Reading an antibody interface on ribosomal protein uS19c

The surface covered by this antibody Fv lies on the small ribosomal subunit protein uS19c. It comprises the end of a helix, the charged loop that follows it, and a neighbouring nonpolar patch of leucine, proline and methionine. Every structure and binding outcome here is computed, not measured.

Target: MGRSLKKGPFVADSLLRKVEKQNATEDKSVIKTWSRSSTILPMMIGHTIAVHNGKVHIPVFLTEQMVGHKLGEFAPTRTFRGHIKDKKGTR

Starting antibody: VH: QVQLVQSGAEVKKPGASVKVSCKASGYTLNNSYIHWVRQAPGQGLEWMGRIMFSEGLIKYAPRLQDRVTMTRDTSTSTVYMELSSLRSEDTAVYYCARWTVAGGKRSSVWGQGTTVTVSS VL: DVVMTQSPLSLPVTLGQPASISCKSSQSLTNDKGNNYLNWFQQRPGQSPRRLIYKGKPDHSGVPDRFSGSGSGTDFTLKISRVEAEDVGVYYCMQNKHDPYTFGQGTRLEIK

A model of the two together, with the target as the first chain:
């Protein structure tokens, strides 16, 4: 079945409060979050949210096309597990 | 042209409540923060709180948080401020104002003000 | 609460002359990135307030260029380079770095 329209999308309370305050003060400072499962809301557009991917916070500039997606979709967690030719050894 | 139109003047007795409305006319953006500010006769301005219209996020001034309630109706583009347990010190002009639109241009708009008189 | 103190409280000015209004806060309004959370509002006689300056910049393109804001930390100034008749009114500073938002007591500008 589809999502319940009564409940709305999940957004972590701490993230929501930070975005609200920055909108109220007209700030665009980077906001750190660990909430990969939070849904991108229209009020978040134009902010940069640094989303933790398990190792580091990945800065994500939020655009209108991203509304409705989860933050974690833009901060990949996959680790490359390859042969020694991998020059960087980074994910 | 964007306007904020407030409900009319009210006269109340001490202990009563008042609910002031603030309706956006020509307003299409849902990411606005509406502030409530009051001004007692001959006095300066006092911030009462803010509400983010689309999400309903609210912050009250601590001095008033036990007596003030802010609500909104997204279908009519209207916000409300209710102040309970009125005292004579609550006599003031009450303004709603939009200073900030998330993701939009700066543009401050104030309602015309609503005079609330509290007298026995 | 952050206390906002304006001076002078009454400012008679001759048309065409500059005017300067001081606003001091009891706590710093400057964040670690240099942003100054200080607003200037104008309230003309019988009208609602309007915002002129925020973070040292005009609120919108319709704000006359004779208005400018400066300062940081706890000391802020609104300047009017050449006062015009339409500038009569009360000017308020307001801080929005700390909740609750707090206003100065206002400066009444008059033409003498």
């Amino acid at each position: 079945m589809g999502r319940s329209l009564k409940k709305g999308p999940f957004v972590a309370d701490s993230l929501l409060r930070k975005v609200e305050k920055q909108n109220a003060t007209e700030d665009k400072s980077v906001i750190k979050t660990w909430s990969r499962s939070s849904t991108i809301l229209p009020m978040m557009i134009g902010h940069t949210i640094a989303v933790h991917n398990g190792k580091v916070h990945i800065p994500v500039f939020l655009t209108e096309q991203m509304v409705g997606h989860k933050l974690g979709e833009f901060a990949p967690t996959r680790t490359f597990r390859g042969h020694i030719k991998d020059k960087k050894g980074t994910r | 042209q964007v306007q904020l139109v407030q409900s009319g003047a009210e006269v109340k007795k001490p202990g009563a409540s008042v609910k002031v409305s603030c309706k956006a006319s020509g307003y299409t953006l849902n990411n606005s923060y509406i502030h409530w500010v009051r001004q007692a006769p001959g006095q300066g301005l006092e911030w009462m709180g803010r509400i983010m219209f689309s999400e309903g996020l609210i912050k009250y001034a601590p001095r008033l948080q036990d007596r003030v309630t802010m609500t909104r109706d997204t279908s009519t583009s209207t916000v409300y401020m209710e102040l309970s347990s009125l005292r004579s010190e609550d006599t003031a002009v009450y303004y709603c104002a939009r200073w900030t639109v998330a993701g939009g241009k700066r543009s401050s708009v104030w309602g015309q003000g609503t005079t609330v008189t509290v007298s026995s | 609460d952050v206390v906002m103190t304006q001076s002078p409280l009454s400012l008679p000015v001759t048309l065409g002359q500059p005017a300067s209004i001081s606003c001091k806060s009891s706590q710093s309004l400057t964040n670690d990135k240099g942003n100054n959370y200080l607003n200037w509002f104008q309230q003309r006689p019988g009208q609602s307030p309007r915002r002129l300056i925020y973070k040292g910049k005009p609120d919108h393109s319709g704000v006359p260029d004779r208005f400018s804001g400066s300062g940081s930390g706890t000391d802020f100034t609104l300047k009017i380079s050449r006062v015009e008749a339409e500038d009569v009114g009360v000017y308020y500073c307001m801080q929005n770095k700390h909740d609750p938002y707090t206003f100065g007591q206002g400066t009444r500008l008059e033409i003498k």

Numbering runs sequentially along each chain. Antibody residues carry HC (heavy chain) or LC (light chain), and unprefixed residues belong to the target. Each design is made from and compared with the reference, the best design so far, initially the starting antibody.

The first design is HC p.Arg50Glu + LC p.Asn96Phe. HC Arg50, in CDR-H2, forms a salt bridge with Glu20 and rests against Ala24, close to the like-charged Lys21. LC Asn96, in CDR-L3, grazes Lys21, Ala24 and Thr25. This variant is predicted to be a far worse binder than the reference. No reliable pose emerges, so both the charge reversal and the added bulk remain suspects.

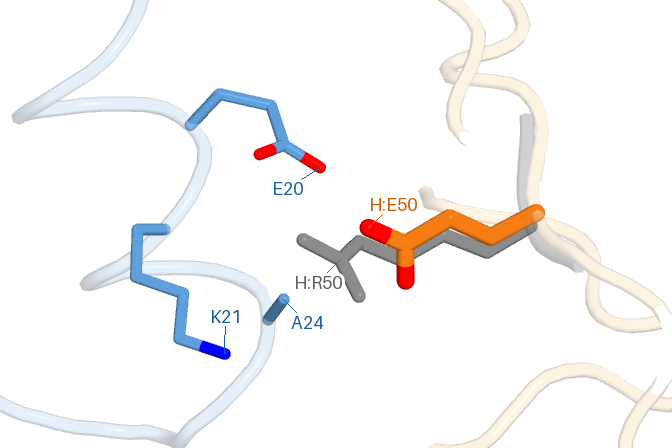
HC p.Arg50Glu overlaid on the reference pose near Glu20, Lys21 and Ala24, with the old side chain gray, the new one orange and target residues blue. Dashes in these pictures mark polar contacts in a single prediction; only those that persist from model to model count as bonds in the text.

In HC p.Asn31Tyr + LC p.Lys55Asn, the original CDR-H1 asparagine brushes Pro42 and Met43, while the CDR-L2 lysine pairs with Asp27 and hydrogen-bonds to the backbone of Thr25 and Glu26. Together the edits yield a much looser predicted binder. Its placement is uncertain; crowding at the nonpolar patch or losing a charge beside the acidic loop could be responsible.

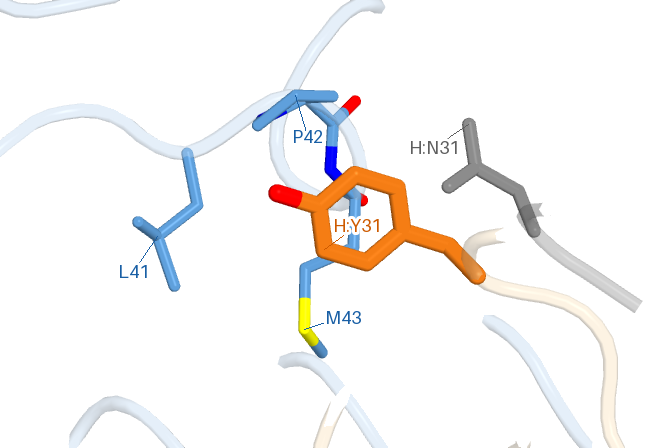
HC p.Asn31Tyr overlaid on the reference pose beside Leu41, Pro42 and Met43.

HC p.Arg50Leu + LC p.Asp99Glu alters the salt-bridge partners of Glu20 and Lys21, respectively. If both edits are applied, binding is expected to drop sharply. The model settles on no dependable arrangement. Leucine cannot pair with an acid, and glutamate reaches farther than aspartate, but their effects cannot be separated.

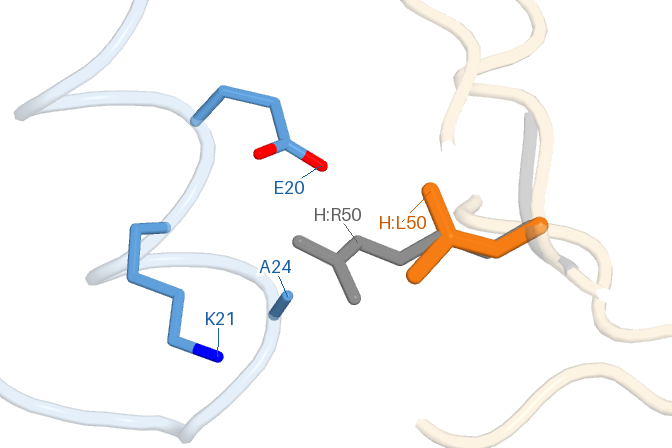
HC p.Arg50Leu superimposed on the reference pose with Glu20, Lys21 and Ala24.

HC p.Tyr33Val replaces a CDR-H1 tyrosine that lies against Glu20 and Asn23 and hydrogen-bonds to the Glu20 backbone. The prediction: a far worse binder. The pose is uncertain, but valine presumably lacks both the reach and the hydroxyl needed to engage this helix.

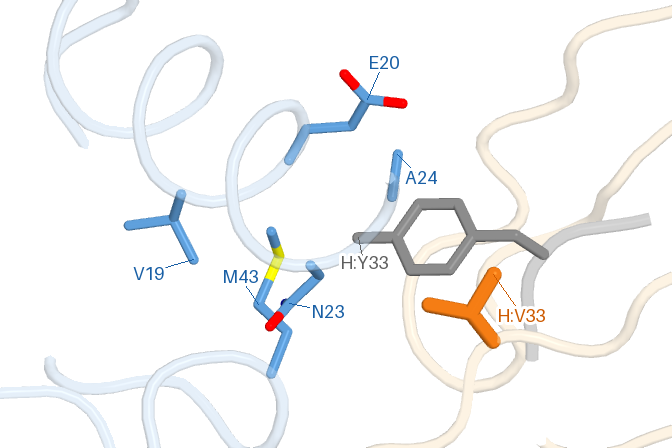
HC p.Tyr33Val with Val19, Glu20, Asn23, Ala24 and Met43.

LC p.Tyr37Arg changes a CDR-L1 tyrosine that covers Thr25 and Asp27 and hydrogen-bonds to the latter. The variant is modelled as a much poorer binder than the reference, with no trustworthy pose. A complementary charge apparently cannot substitute for the ring's fit.

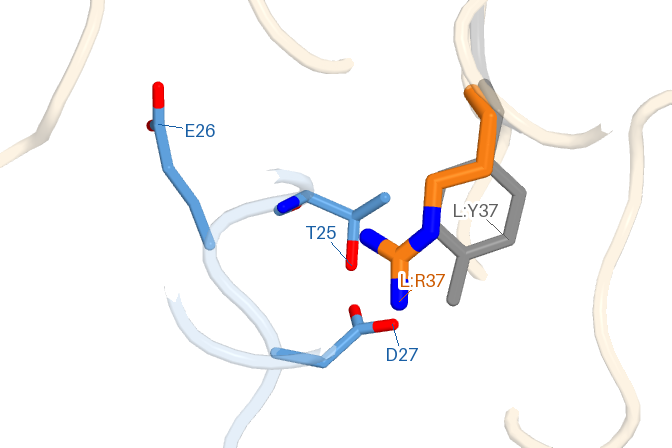
LC p.Tyr37Arg overlaid on the reference pose beside Thr25, Glu26 and Asp27.

LC p.Asn96Tyr enlarges the residue grazing Lys21, Ala24 and Thr25. This edit yields a far looser predicted binder. No convincing pose results, perhaps because the helix end leaves too little room for a ring.

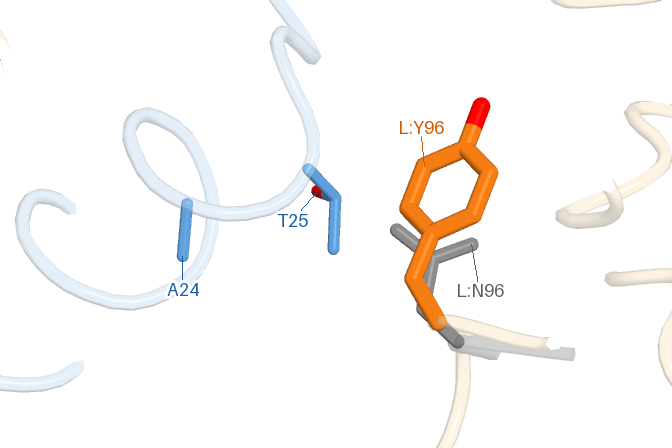
LC p.Asn96Tyr beside Ala24 and Thr25.

HC p.Asn31Gly removes the side chain that brushes Pro42 and Met43. With this edit, computed binding rises greatly, and the design becomes the reference. The glycine only skims Asn23, Pro42 and Met43, but HC Glu55 gains a hydrogen bond to the Met43 backbone. HC Tyr33 stops packing against Glu20, and the salt bridges from HC Arg50 to Glu20 and HC Arg106 to Glu26 disappear. Glycine's small size or backbone freedom may let the antibody seat itself better.

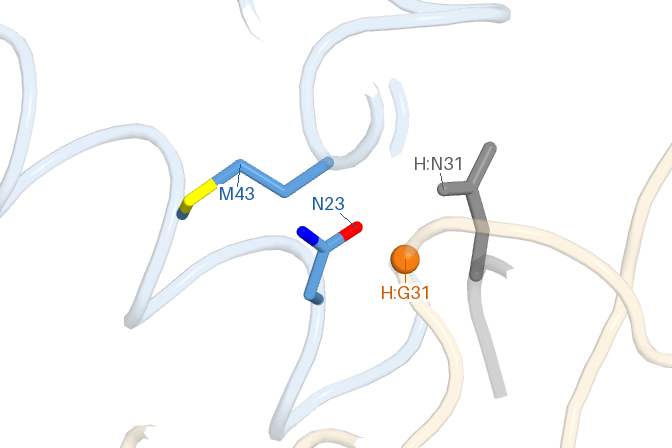
HC p.Asn31Gly near Asn23 and Met43, with the previous binder overlaid on the new pose.

In HC p.Thr100Ile + LC p.Tyr101Phe, the CDR-H3 threonine lightly contacts Glu26, and the CDR-L3 tyrosine hydrogen-bonds to the Ala24 backbone. The prediction: essentially no change in binding, so the reference stays. Isoleucine remains marginal, and phenylalanine rests against Ala24. HC Tyr33 and HC Arg50 gain contacts with Glu20, while LC Lys55 loses its bond to Thr25, so gains and losses may cancel.

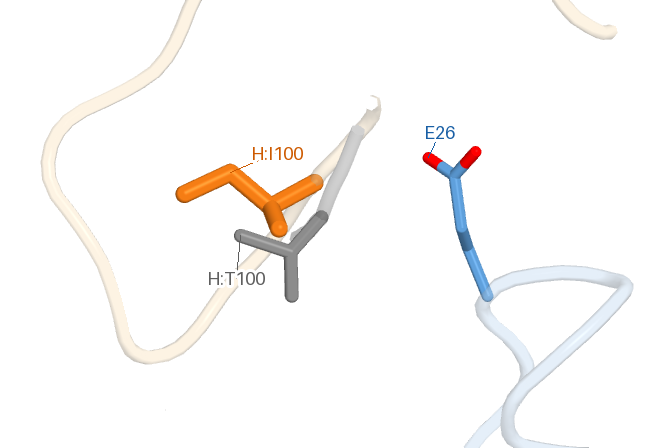
HC p.Thr100Ile beside Glu26.

LC p.Asn96Asp puts a charge on the residue now skimming Ala24 and Thr25. The variant is predicted to bind far worse than the reference. Aspartate grazes only Thr25. HC Arg106 regains its salt bridge, but HC Met52 leaves Asn23 and HC Glu55 loses its bond to Met43. Since size hardly changes, the likely problem is an acid, unable to donate hydrogen bonds, facing the carbonyls at a helix end.

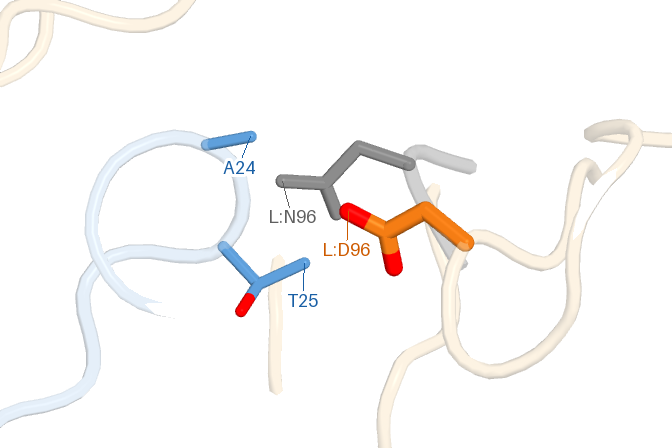
LC p.Asn96Asp with Ala24 and Thr25.

HC p.Asn30Ile + LC p.Tyr101Phe replaces a CDR-H1 asparagine lying against Pro42 and the tyrosine bonded to Ala24. The pair yields a tighter predicted binder and is carried forward. Isoleucine just reaches Pro42, and phenylalanine sits against Ala24. HC Ser54 now meets Pro42, while HC Tyr33 and LC Asn96 hydrogen-bond to the backbone of Glu20 and Ala24, respectively. Removing the hydroxyl may free Ala24 for LC Asn96, although neither edit is tested alone.

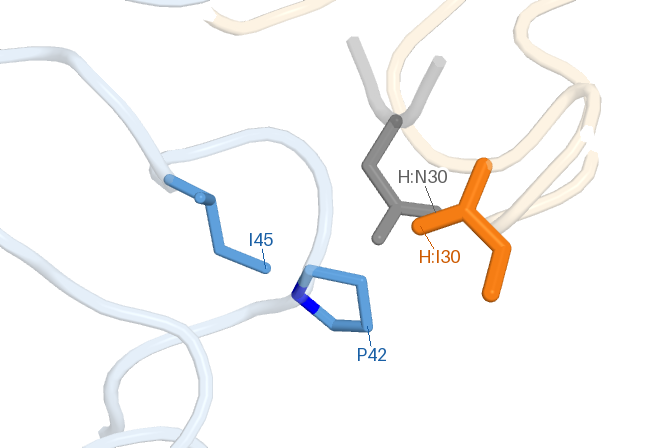
HC p.Asn30Ile near Pro42 and Ile45.

HC p.Met52Leu changes a CDR-H2 residue nestled against Asn23 and Met43. If it is applied, binding is expected to go down. Leucine keeps only Met43, and although HC Ile30 closes on Pro42, both newly gained backbone bonds vanish, along with the packing of LC Phe101 against Ala24. A branched side chain probably fits here less well than flexible methionine.

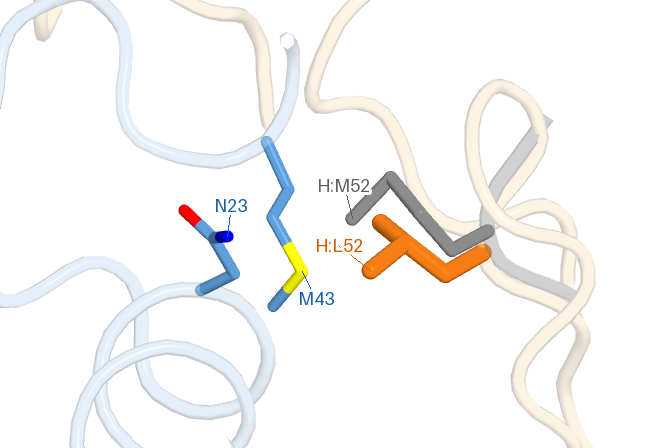
HC p.Met52Leu with Asn23 and Met43.

In HC p.Glu55Tyr + HC p.Gly104Thr, the CDR-H2 glutamate contacts Leu41 and Met43 and bonds to the Met43 backbone, while the CDR-H3 glycine grazes Lys28. The computed result: a far worse binder. Tyrosine retains only Leu41, and threonine finds no lasting partner. Contacts with Glu20 increase, but packing at Pro42 and Ala24 is reduced. The missing backbone bond may matter, as may a stiffer CDR-H3.

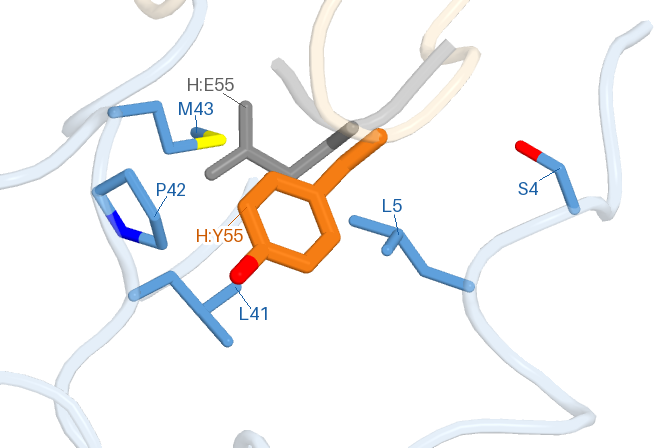
HC p.Glu55Tyr among Ser4, Leu5, Leu41, Pro42 and Met43.

HC p.Arg50Asp + HC p.Ala102Val changes residues in light contact with Ala24 and Ile45, respectively. This variant is predicted to be a much weaker binder than the reference. The antibody adopts another pose, with valine against Pro42 and aspartate making no consistent contact. Repulsion from Glu20 or extra bulk in CDR-H3 could drive the shift.

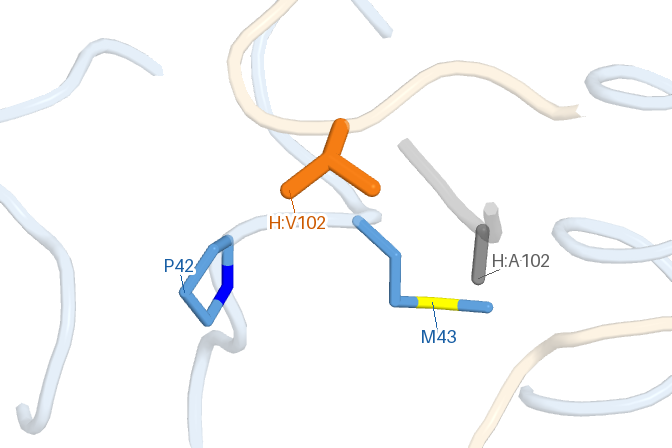
HC p.Ala102Val near Pro42 and Met43, with the previous binder overlaid on the new pose.

LC p.Asn96Val removes the amide now bonded to the Ala24 backbone. The edit yields a far looser modelled binder. Valine merely brushes Thr25. Backbone bonds to Glu20 and Thr25 give way to new ones with Glu26, and HC Leu57 leaves Leu16. The position seems to require a compact hydrogen-bond donor, which fits every replacement tried there.

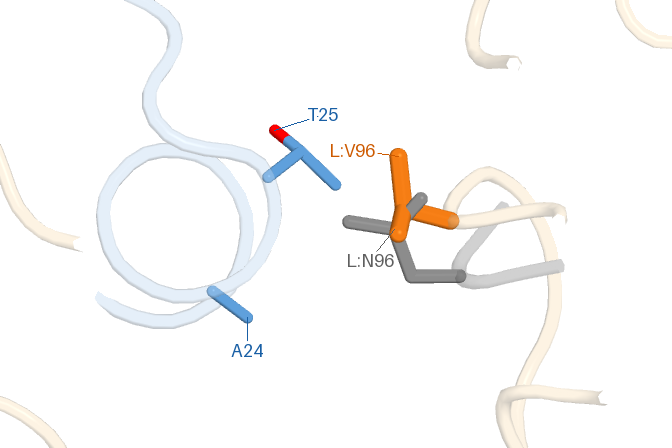
LC p.Asn96Val beside Ala24 and Thr25.

HC p.Arg106His shortens a CDR-H3 residue that scarcely contacts Glu26. With this edit, predicted binding goes up, and the design becomes the reference. Histidine both lies against Glu26 and hydrogen-bonds to it. HC Val101 settles against Glu26 and Lys28 as HC Thr100 loses its Glu26 packing, and HC Arg50 closes on Ala24. A compact ring plausibly fits this loop better than a long, mobile cation.

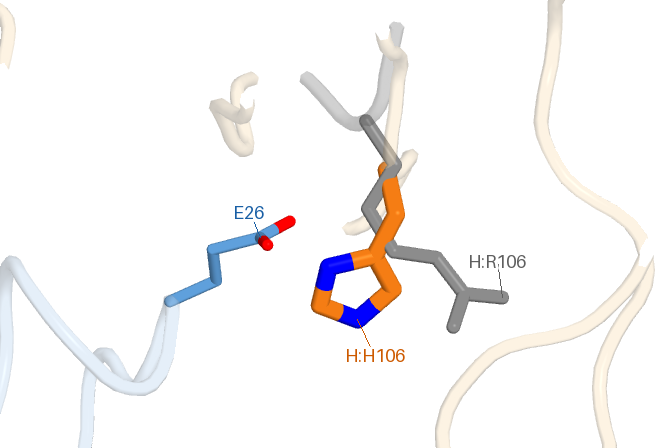
HC p.Arg106His beside Glu26.

The best design overall carries HC p.Asn30Ile + HC p.Asn31Gly + HC p.Arg106His + LC p.Tyr101Phe. Its interface is confidently modelled, and it is predicted to bind far better than the start.

Final antibody: VH: QVQLVQSGAEVKKPGASVKVSCKASGYTLIGSYIHWVRQAPGQGLEWMGRIMFSEGLIKYAPRLQDRVTMTRDTSTSTVYMELSSLRSEDTAVYYCARWTVAGGKHSSVWGQGTTVTVSS VL: DVVMTQSPLSLPVTLGQPASISCKSSQSLTNDKGNNYLNWFQQRPGQSPRRLIYKGKPDHSGVPDRFSGSGSGTDFTLKISRVEAEDVGVYYCMQNKHDPFTFGQGTRLEIK

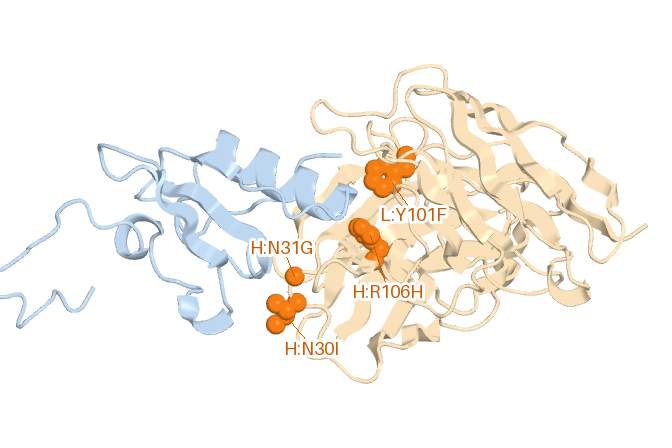
The final complex, with the target pale blue, the binder pale orange and side chains differing from the start as orange spheres.

Against this target, the predictions favor close fit and hydrogen bonds to exposed backbone over simply accumulating salt bridges. Along the helix, they favor the ring and hydroxyl of HC Tyr33 and the small amide of LC Asn96, with LC Phe101 against Ala24. At the acidic loop, they favor the polar rings of LC Tyr37 and HC His106, supported by LC Tyr54, while LC Arg51 and LC Lys55 pair with Glu26 and Asp27. Around Met43, they favor tiny HC Gly31 and flexible HC Met52, with HC Glu55 reaching the backbone.

They argue against replacing HC Tyr33 or LC Tyr37, branching at HC position 52, and bulky, acidic or nonpolar residues at LC position 96. HC Arg50, HC Glu55 and LC Lys55 also seem worth keeping, although that evidence comes only from paired edits.